The binder covered a surface of mixed character, where two helices and the neighbouring loops presented nonpolar and aromatic side chains among several charged ones. This surface belonged to a Schlafen AlbA-2 domain-containing protein from an unclassified member of the Acidobacteriota, and the sequence used may represent a single domain. Every structure and binding outcome described here was computed rather than measured.

Target sequence: MILWTQVQETRRMSQDSASELSLKRLLSLLDSPCETADLDFKETIDLEKPRDRVELAKDVLAMANSAGGHIVFGIEDTSRRRVGISTEASAALRDAKTVNDKLKKYCGGYIKVLVAQYEIDDPAGGRIRLALIHVPAAEVYEGSANV

Starting minibinder, 83 residues: SVEEYVNVSLEGGVLTVILYMNEANARAVLEEALVQLGEAHIKFLKEMEKLAEKGELDEDKAERVVKSFERIHRILMRMLQRA

Structure prediction before any mutation:
């Protein structure tokens, strides 16, 4: 098992957290064919509903236990239409602390996500607001490679 | 394989983790235990999602189970740091 490599990659992802939340990263994700397990699109979320909290926690945990990933809100899942998020959803997703407090009940306190929001131009005209969650890969203990 | 030295189960709201360790295999067993613990945690959340869809989710009971996952995770991480 190459645990040492996994630990180093996890540390580097933590050092690169700002780039994983950048507008450039968001625009790249929106252009992705979305055929990967590390990118999920959701139209909206209501973190006051237990079902929505549990669903988000499940998705976050699965990504964290793999290679990490991203969740983008404001995208209609089937059509990939960029519909934006409401003021209420924007408030629920306003920062990492707010989101992590709502996830703690189902993920435990050892998994933390990062959050950003952006307003972008919609091809149909006007501006829409999207939210981006980055899920870092879970840290693993450093060990010897090729043992 | 290392998997035969690890058993993680959740039955009746009780999380049980059994590890068969010695000095030679401790690190590999602990790493596998963390993998299986994560898999069990995800399975539990899938079950809670189904209950939430039926309006039957008891959040207080679910949180107590999640706290068990969190406690065992911390224990395994501490053991791994010392191994």
């Amino acid at each position: 098992m190459i645990l040492w490599t996994q630990v180093q990659e996890t540390r580097r992802m933590s050092q690169d957290s700002a780039s994983e939340l950048s507008l450039k990263r968001l625009l790249s994700l929106l252009d992705s064919p979305c055929e990967t397990a590390d990118l999920d699109f959701k139209e909206t979320i209501d973190l006051e509903k237990p079902r929505d909290r549990v669903e988000l926690a499940k998705d976050v945990l699965a990504m964290a236990n793999s290679a990490g990933g991203h969740i983008v809100f404001g995208i209609e899942d089937t059509s990939r239409r960029r519909v934006g998020i409401s003021t209420e959803a924007s408030a629920a997703l306003r920062d990492a602390k707010t989101v992590n407090d709502k996830l703690k009940k189902y993920c435990g306190g050892y998994i933390k996500v990062l959050v950003a929001q952006y307003e972008i131009d919609d091809p149909a005209g006007g501006r829409i607001r999207l939210a981006l969650i980055h899920v870092p890969a879970a840290e693993v203990y450093e060990g010897s490679a090729n043992v | 394989s290392v998997e035969e030295y690890v058993n993680v189960s959740l039955e009746g709201g009780v999380l049980t983790v059994i590890l068969y360790m010695n000095e030679a295999n401790a690190r590999a067993v602990l790493e596998e235990a963390l993998v299986q613990l994560g898999e069990a945690h995800i399975k539990f959340l899938k079950e809670m999602e189904k209950l939430a869809e039926k309006g039957e989710l008891d959040e207080d009971k679910a949180e107590r189970v999640v706290k068990s996952f969190e406690r065992i995770h911390r224990i395994l991480m501490r053991m791994l740091q010392r191994a």

The binder met the target with two helices. The first lay along the target helix bearing Lys58 and Leu61, while the second ran past the target's Lys105 and Tyr106 to the loop at Tyr110. Each trial introduced mutations into the template, the best design up to that point, and was judged against it.

Trial 1 combined G38K/E49D in the first helix. Gly38 had grazed the target's Asn65, while Glu49 had rested against Glu55 and Lys58, close to the like charge of the former and salt-bridged to the latter. The pair was predicted to impair binding severely. Lys38 leaned on Asn65, and Asp49 kept the salt bridge but gave up its packing. The shorter side chain may have covered the surface less well, although this trial could not separate the two mutations.

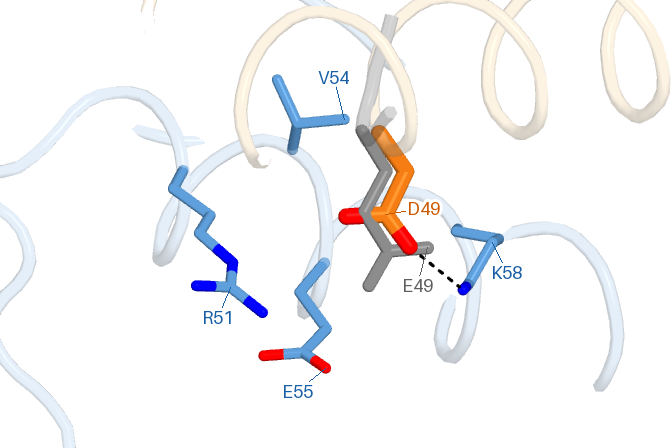
E49D beside target Arg51, Val54, Glu55 and Lys58, with the old side chain in gray, the new one in orange and target residues in blue. Here and below, any dashes link polar atoms that lie close in one sampled model; some don't hold up in repeat predictions, and the text doesn't count them.

Trial 2 made V35K at a first-helix position with no lasting target contact. Predicted binding was essentially unchanged. The lysine also stayed clear of the target, which probably explained why its charge was tolerated, and valine was retained.

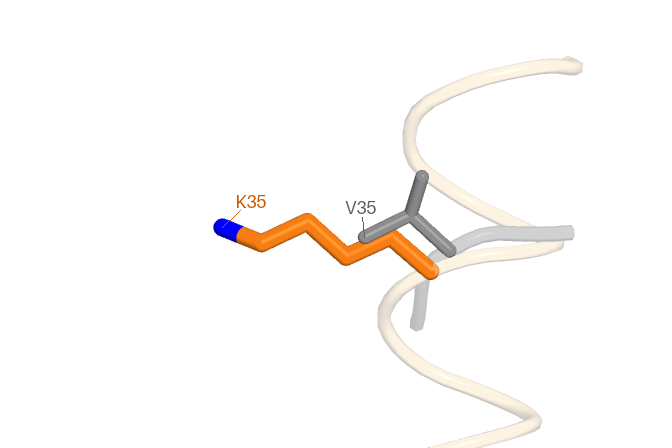
V35K, with no target residue near enough to be drawn.

In trial 3, A52Y replaced a first-helix alanine that sat against the target's Arg51. The variant was predicted to bind far worse. Tyr52 reached Pro50 as well as Arg51, but the binder's Glu59 exchanged its salt bridge to Arg53 for one to Lys105, and Glu49 lost its packing against Glu55. The bulky ring may have disturbed its neighbours more than its extra contact was worth.

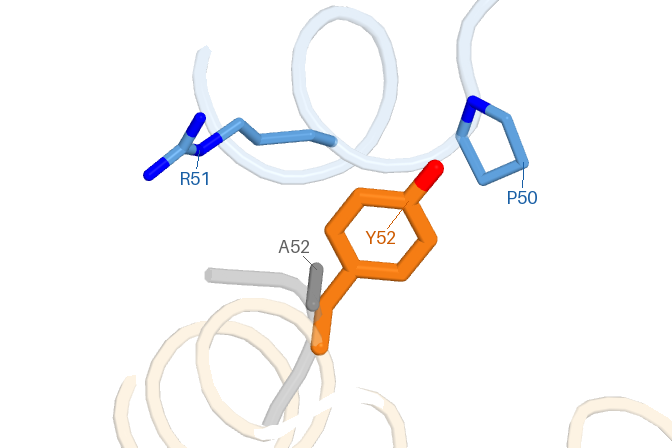
A52Y with target Pro50 and Arg51.

Trial 4 introduced E70R/L80E into the second helix. Glu70 had touched the target's Gly108 and hydrogen-bonded to the backbone of Gly109, whereas Leu80 had only brushed Tyr141. Predicted binding was reduced. Arg70 bonded to the backbone of Gly108 instead, and Glu80 made no sustained contact. Either the altered hydrogen bond or the loss of the leucine could have been responsible.

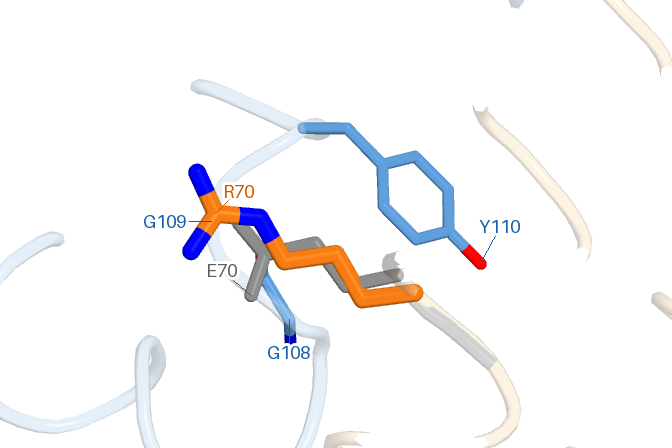
E70R at target Gly108, Gly109 and Tyr110.

Trial 5 tested H73E, where the second-helix histidine lay against the target's Tyr110. By the model, this design was less likely to bind. Glu73 scarcely reached the tyrosine, suggesting that a carboxylate was a poor partner for the aromatic ring.

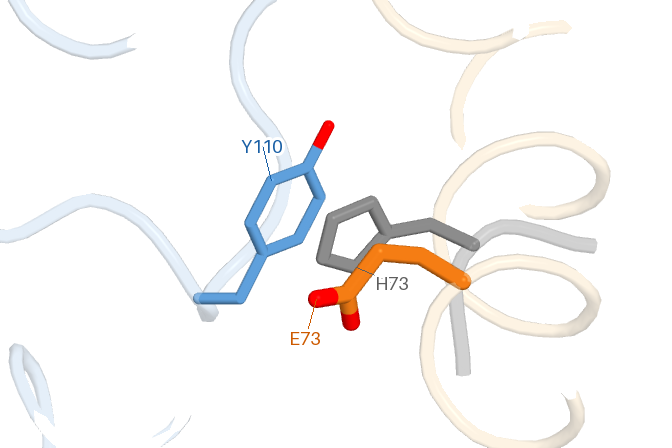
H73E next to target Tyr110.

In trial 6, Q81R altered a glutamine near the end of the second helix that had no persistent target contact. The mutation was predicted to improve binding. Arg81 formed a salt bridge with the target's Glu139, and the binder's Met77 settled against the same residue. A long, positively charged side chain apparently extended the interface to this loop. Q81R entered the template.

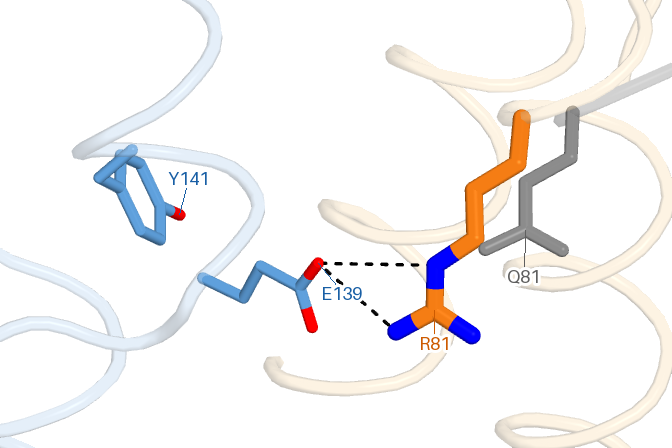
Q81R with target Glu139 and Tyr141.

Trial 7 made L57A in the loop between the two helices, where leucine lightly touched the target's Pro50, Val54 and Tyr106. This was expected to reduce affinity. Ala57 lost those contacts and the binder moved on the target, separating its Lys46 from Lys58 and its Glu59 from Pro50. Despite its light touch, the leucine may have helped to seat this end of the binder.

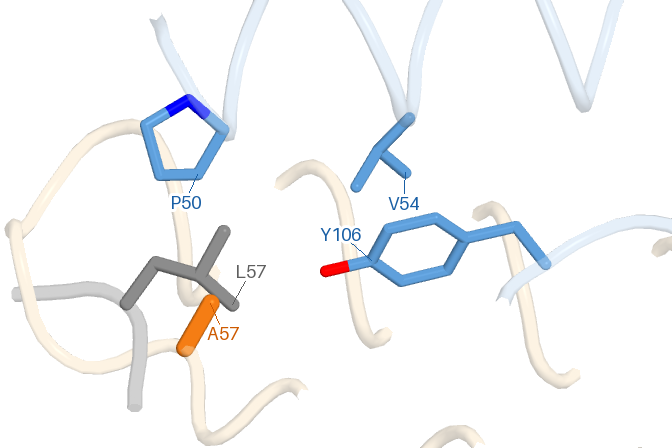
L57A near target Pro50, Val54 and Tyr106.

Trial 8 applied E63L to a second-helix glutamate lying against the target's Lys105. The variant was predicted to bind worse. Leu63 still met the lysine, but the binder's Val66 no longer did. The particular shape of leucine may have upset the local fit, though the contacts offered little further explanation.

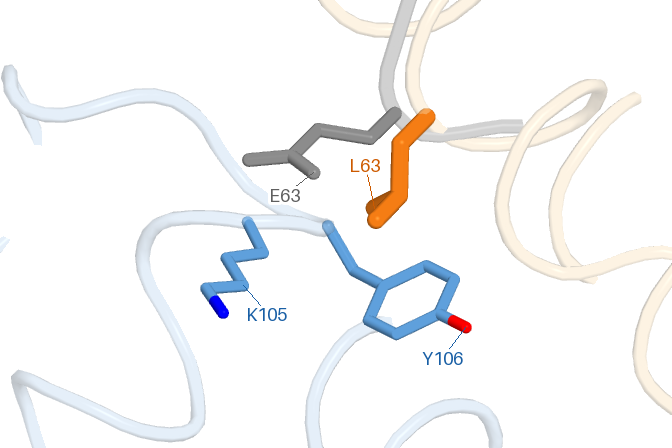
E63L beside target Lys105 and Tyr106.

In trial 9, L45F changed a first-helix leucine nestled among the target's Ala57, Lys58 and Tyr106. Predicted binding was sharply reduced, and the binder could not be placed reliably on the target. With no trustworthy contacts to inspect, a plausible inference was that the rigid ring did not fit a space suited to leucine.

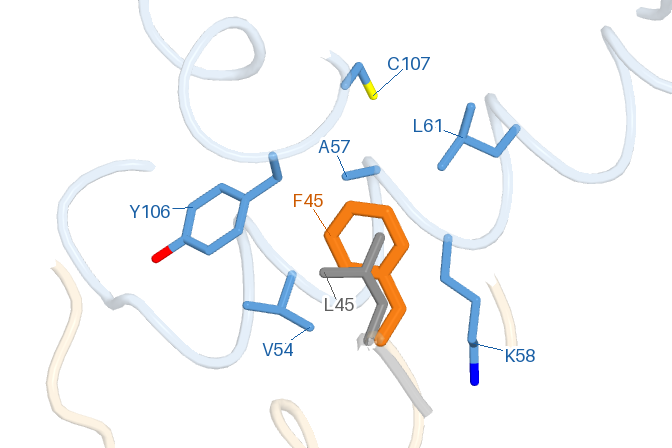
L45F amid target Val54, Ala57, Lys58, Leu61, Tyr106 and Cys107.

Trial 10 made E49D alone, shortening the glutamate that lay along the target's Glu55 and Lys58 and paired with the latter's charge. The mutation was predicted to impair binding greatly. Asp49 formed salt bridges with both Arg51 and Lys58, but it remained near the negative charge of Glu55 and no longer packed against that residue. The binder changed position, its Leu34 leaving Val140 and its Met77 leaving Glu139. Reach and nonpolar contact seemed to matter more here than added ion pairing. E49D could thus have accounted for trial 1, leaving the effect of G38K unknown.

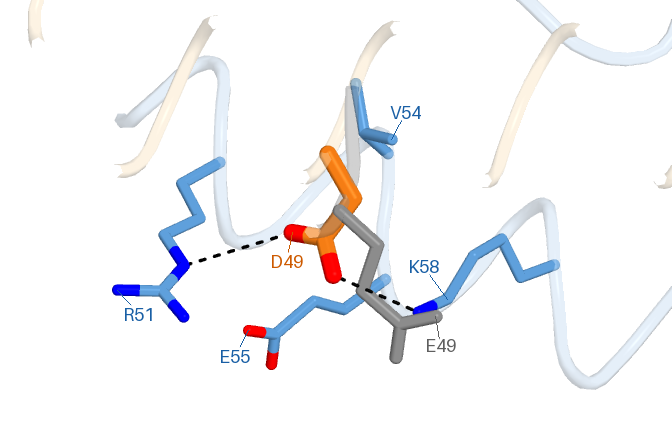
E49D with target Arg51, Val54, Glu55 and Lys58.

Trial 11 examined H41I in the first helix. His41 had fitted against the target's Leu61 and Cys107 while hydrogen-bonding to the backbone of Tyr106. By the model, the variant was much less likely to bind. Ile41 only skimmed Leu61 and Tyr106, and the binder was displaced, losing contacts with Lys105, Glu139 and Val140. Histidine probably served as an anchor by combining a flat ring with a hydrogen bond, neither of which isoleucine could supply.

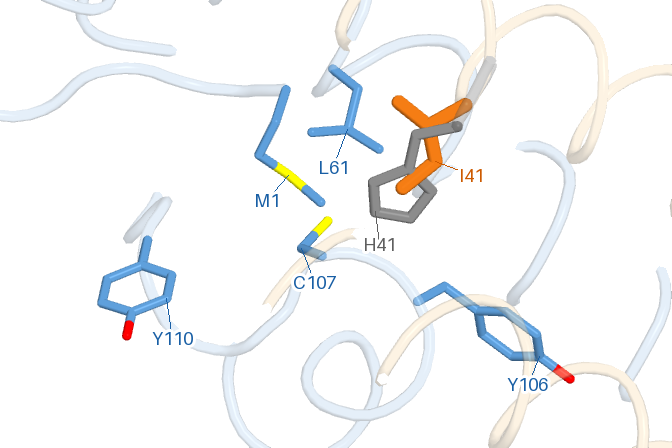
H41I near target Leu61, Tyr106, Cys107 and Tyr110.

Trial 12 returned to the glutamate resting on the target's Lys105, this time with E63I. Predicted binding stayed about the same, and the template kept Glu63. Ile63 maintained the lysine contact, and the binder's Val35 came against Tyr141. Since isoleucine was tolerated, the setback with leucine was unlikely to have come simply from removing the negative charge.

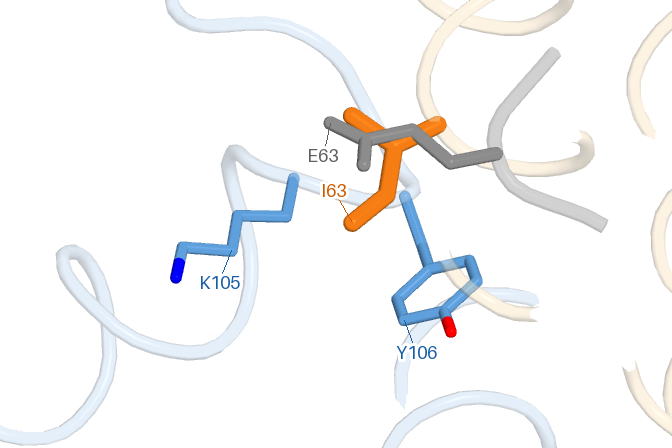
E63I beside target Lys105 and Tyr106.

In trial 13, E49I replaced the glutamate that bridged to the target's Lys58 and crowded the like-charged Glu55. The change was expected to enhance affinity. Ile49 nestled against Arg51, Val54, Glu55 and Lys58, and the binder's Leu45 also gained contact with Val54. Charged side chains have nonpolar stems, and covering these and the valine while removing a repulsion evidently outweighed the lost salt bridge. That reading also fitted the poor showing of aspartate. E49I joined Q81R in the template.

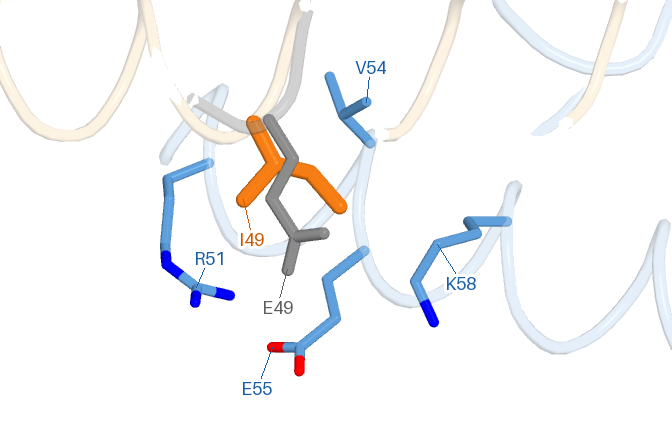
E49I with target Arg51, Val54, Glu55 and Lys58.

Trial 14 made L45K at the leucine now surrounded by the target's Val54, Ala57, Lys58 and Tyr106. The design was predicted to bind far worse, and no dependable arrangement of the complex emerged. Lysine would presumably have buried a positive charge in a largely nonpolar site beside Lys58. Together with L45F, this suggested that the position was selective for both shape and polarity.

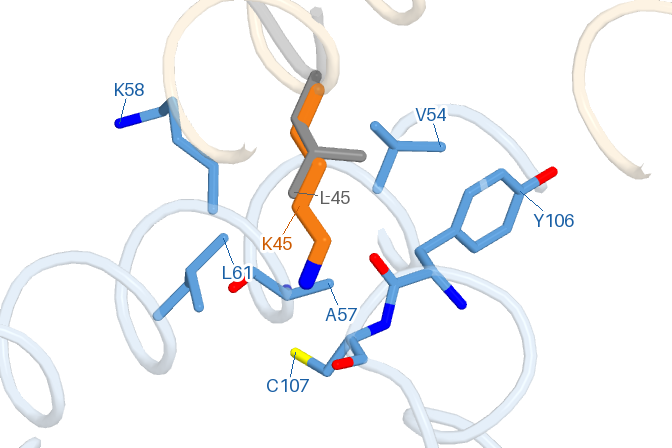
L45K laid onto the earlier design's pose, with target Val54, Ala57, Lys58, Leu61, Tyr106 and Cys107.

Trial 15 used A62F to enlarge a second-helix alanine in marginal contact with the target's Tyr106. Predicted binding was reduced. Phe62 pressed against both Val54 and Tyr106, so the contacts alone did not explain the decline. The ring may have crowded a region that the binder's Leu45 already occupied.

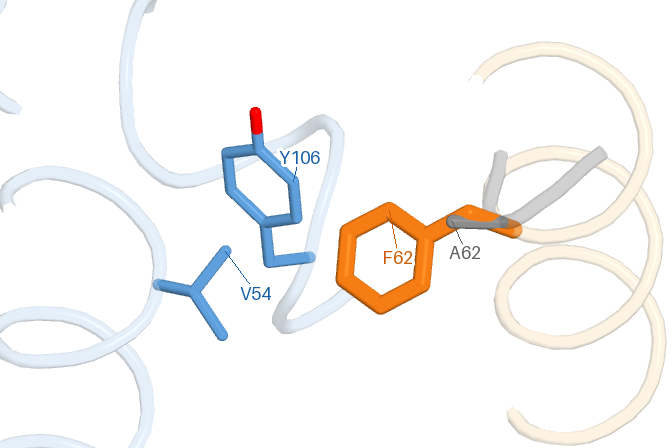
A62F with target Val54 and Tyr106.

Trial 16 paired E70V/H73R in the second helix. In this template, Glu70 touched the target's Gly108 and Tyr110 and hydrogen-bonded to the backbone of Gly109, while His73 lay against Tyr110. The combination was predicted to improve binding. The hydrogen bond disappeared, and both Val70 and Arg73 rested on Tyr110. Valine offers a nonpolar surface and arginine can interact favorably with an aromatic ring, but neither mutation could be credited separately. Both were carried into the template.

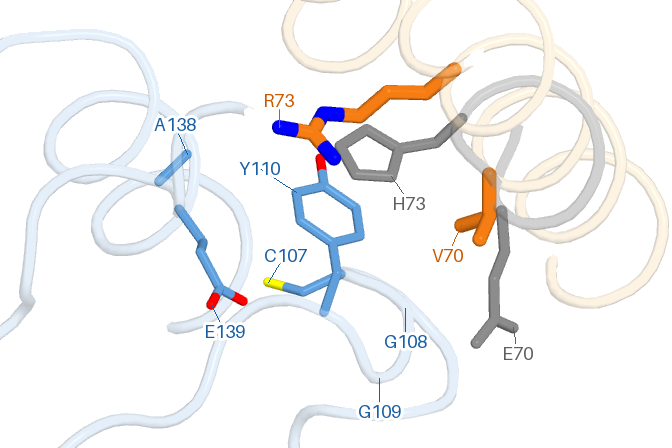
E70V/H73R near target Gly108, Gly109, Tyr110 and Glu139.

In trial 17, E59D shortened a second-helix glutamate that touched the target's Pro50 and Tyr106, formed a salt bridge with Arg53 and hydrogen-bonded to Tyr106. Predicted binding was effectively unchanged. Asp59 left Pro50 and Arg53 but paired with Lys105 and preserved the hydrogen bond. One basic partner seemed able to stand in for the other, and Glu59 was retained.

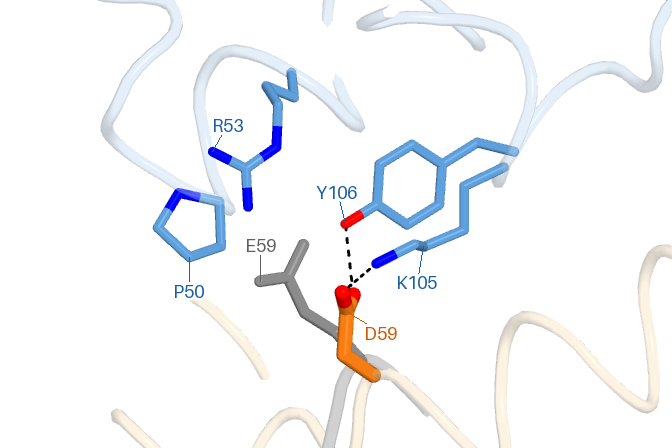
E59D among target Pro50, Arg53, Lys105 and Tyr106.

The best design overall carried E49I/E70V/H73R/Q81R. It was predicted to bind far better than the starting design, and its interface was modelled with confidence.

Final sequence: SVEEYVNVSLEGGVLTVILYMNEANARAVLEEALVQLGEAHIKFLKEMIKLAEKGELDEDKAERVVKSFVRIRRILMRMLRRA

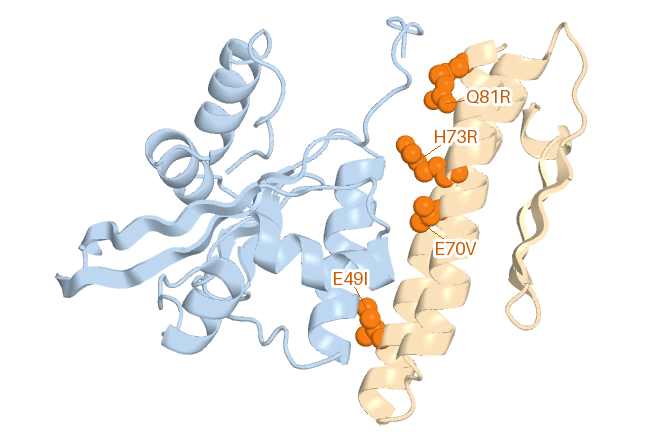
The whole final complex, with the target in pale blue, the binder in pale orange and the side chains that differ from the start as orange spheres.

Taken together, the predictions favored a closely fitted core on the binder's first helix. Position 41 called for histidine, which lay against the target's Leu61 and Cys107 and bonded to the backbone of Tyr106. Position 45 called for leucine among Val54, Ala57, Lys58 and Tyr106, and position 49 did best with nonpolar isoleucine despite its charged surroundings. The untested Ile42 adjoined this core, covering the target's Leu61 and Ala62.

Beyond the core, the model favored leucine at binder position 57 and accepted either acidic residue at 59, hydrogen-bonded to the target's Tyr106. It preferred Val70 and Arg73 together against Tyr110, and arginine at 81 beside the loop carrying Glu139 and Tyr141. In the final complex Arg81 lay against Tyr141 without its earlier salt bridge, so its value may not have depended on that pairing alone.

The predictions argued against aromatic bulk at binder positions 45, 52 and 62, lysine at 45, isoleucine at 41, aspartate at 49, alanine at 57, leucine at 63 and glutamate at 73. On this surface, they rewarded side chains that fitted the existing arrangement, and an extra contact or salt bridge was no guarantee of better modelled binding.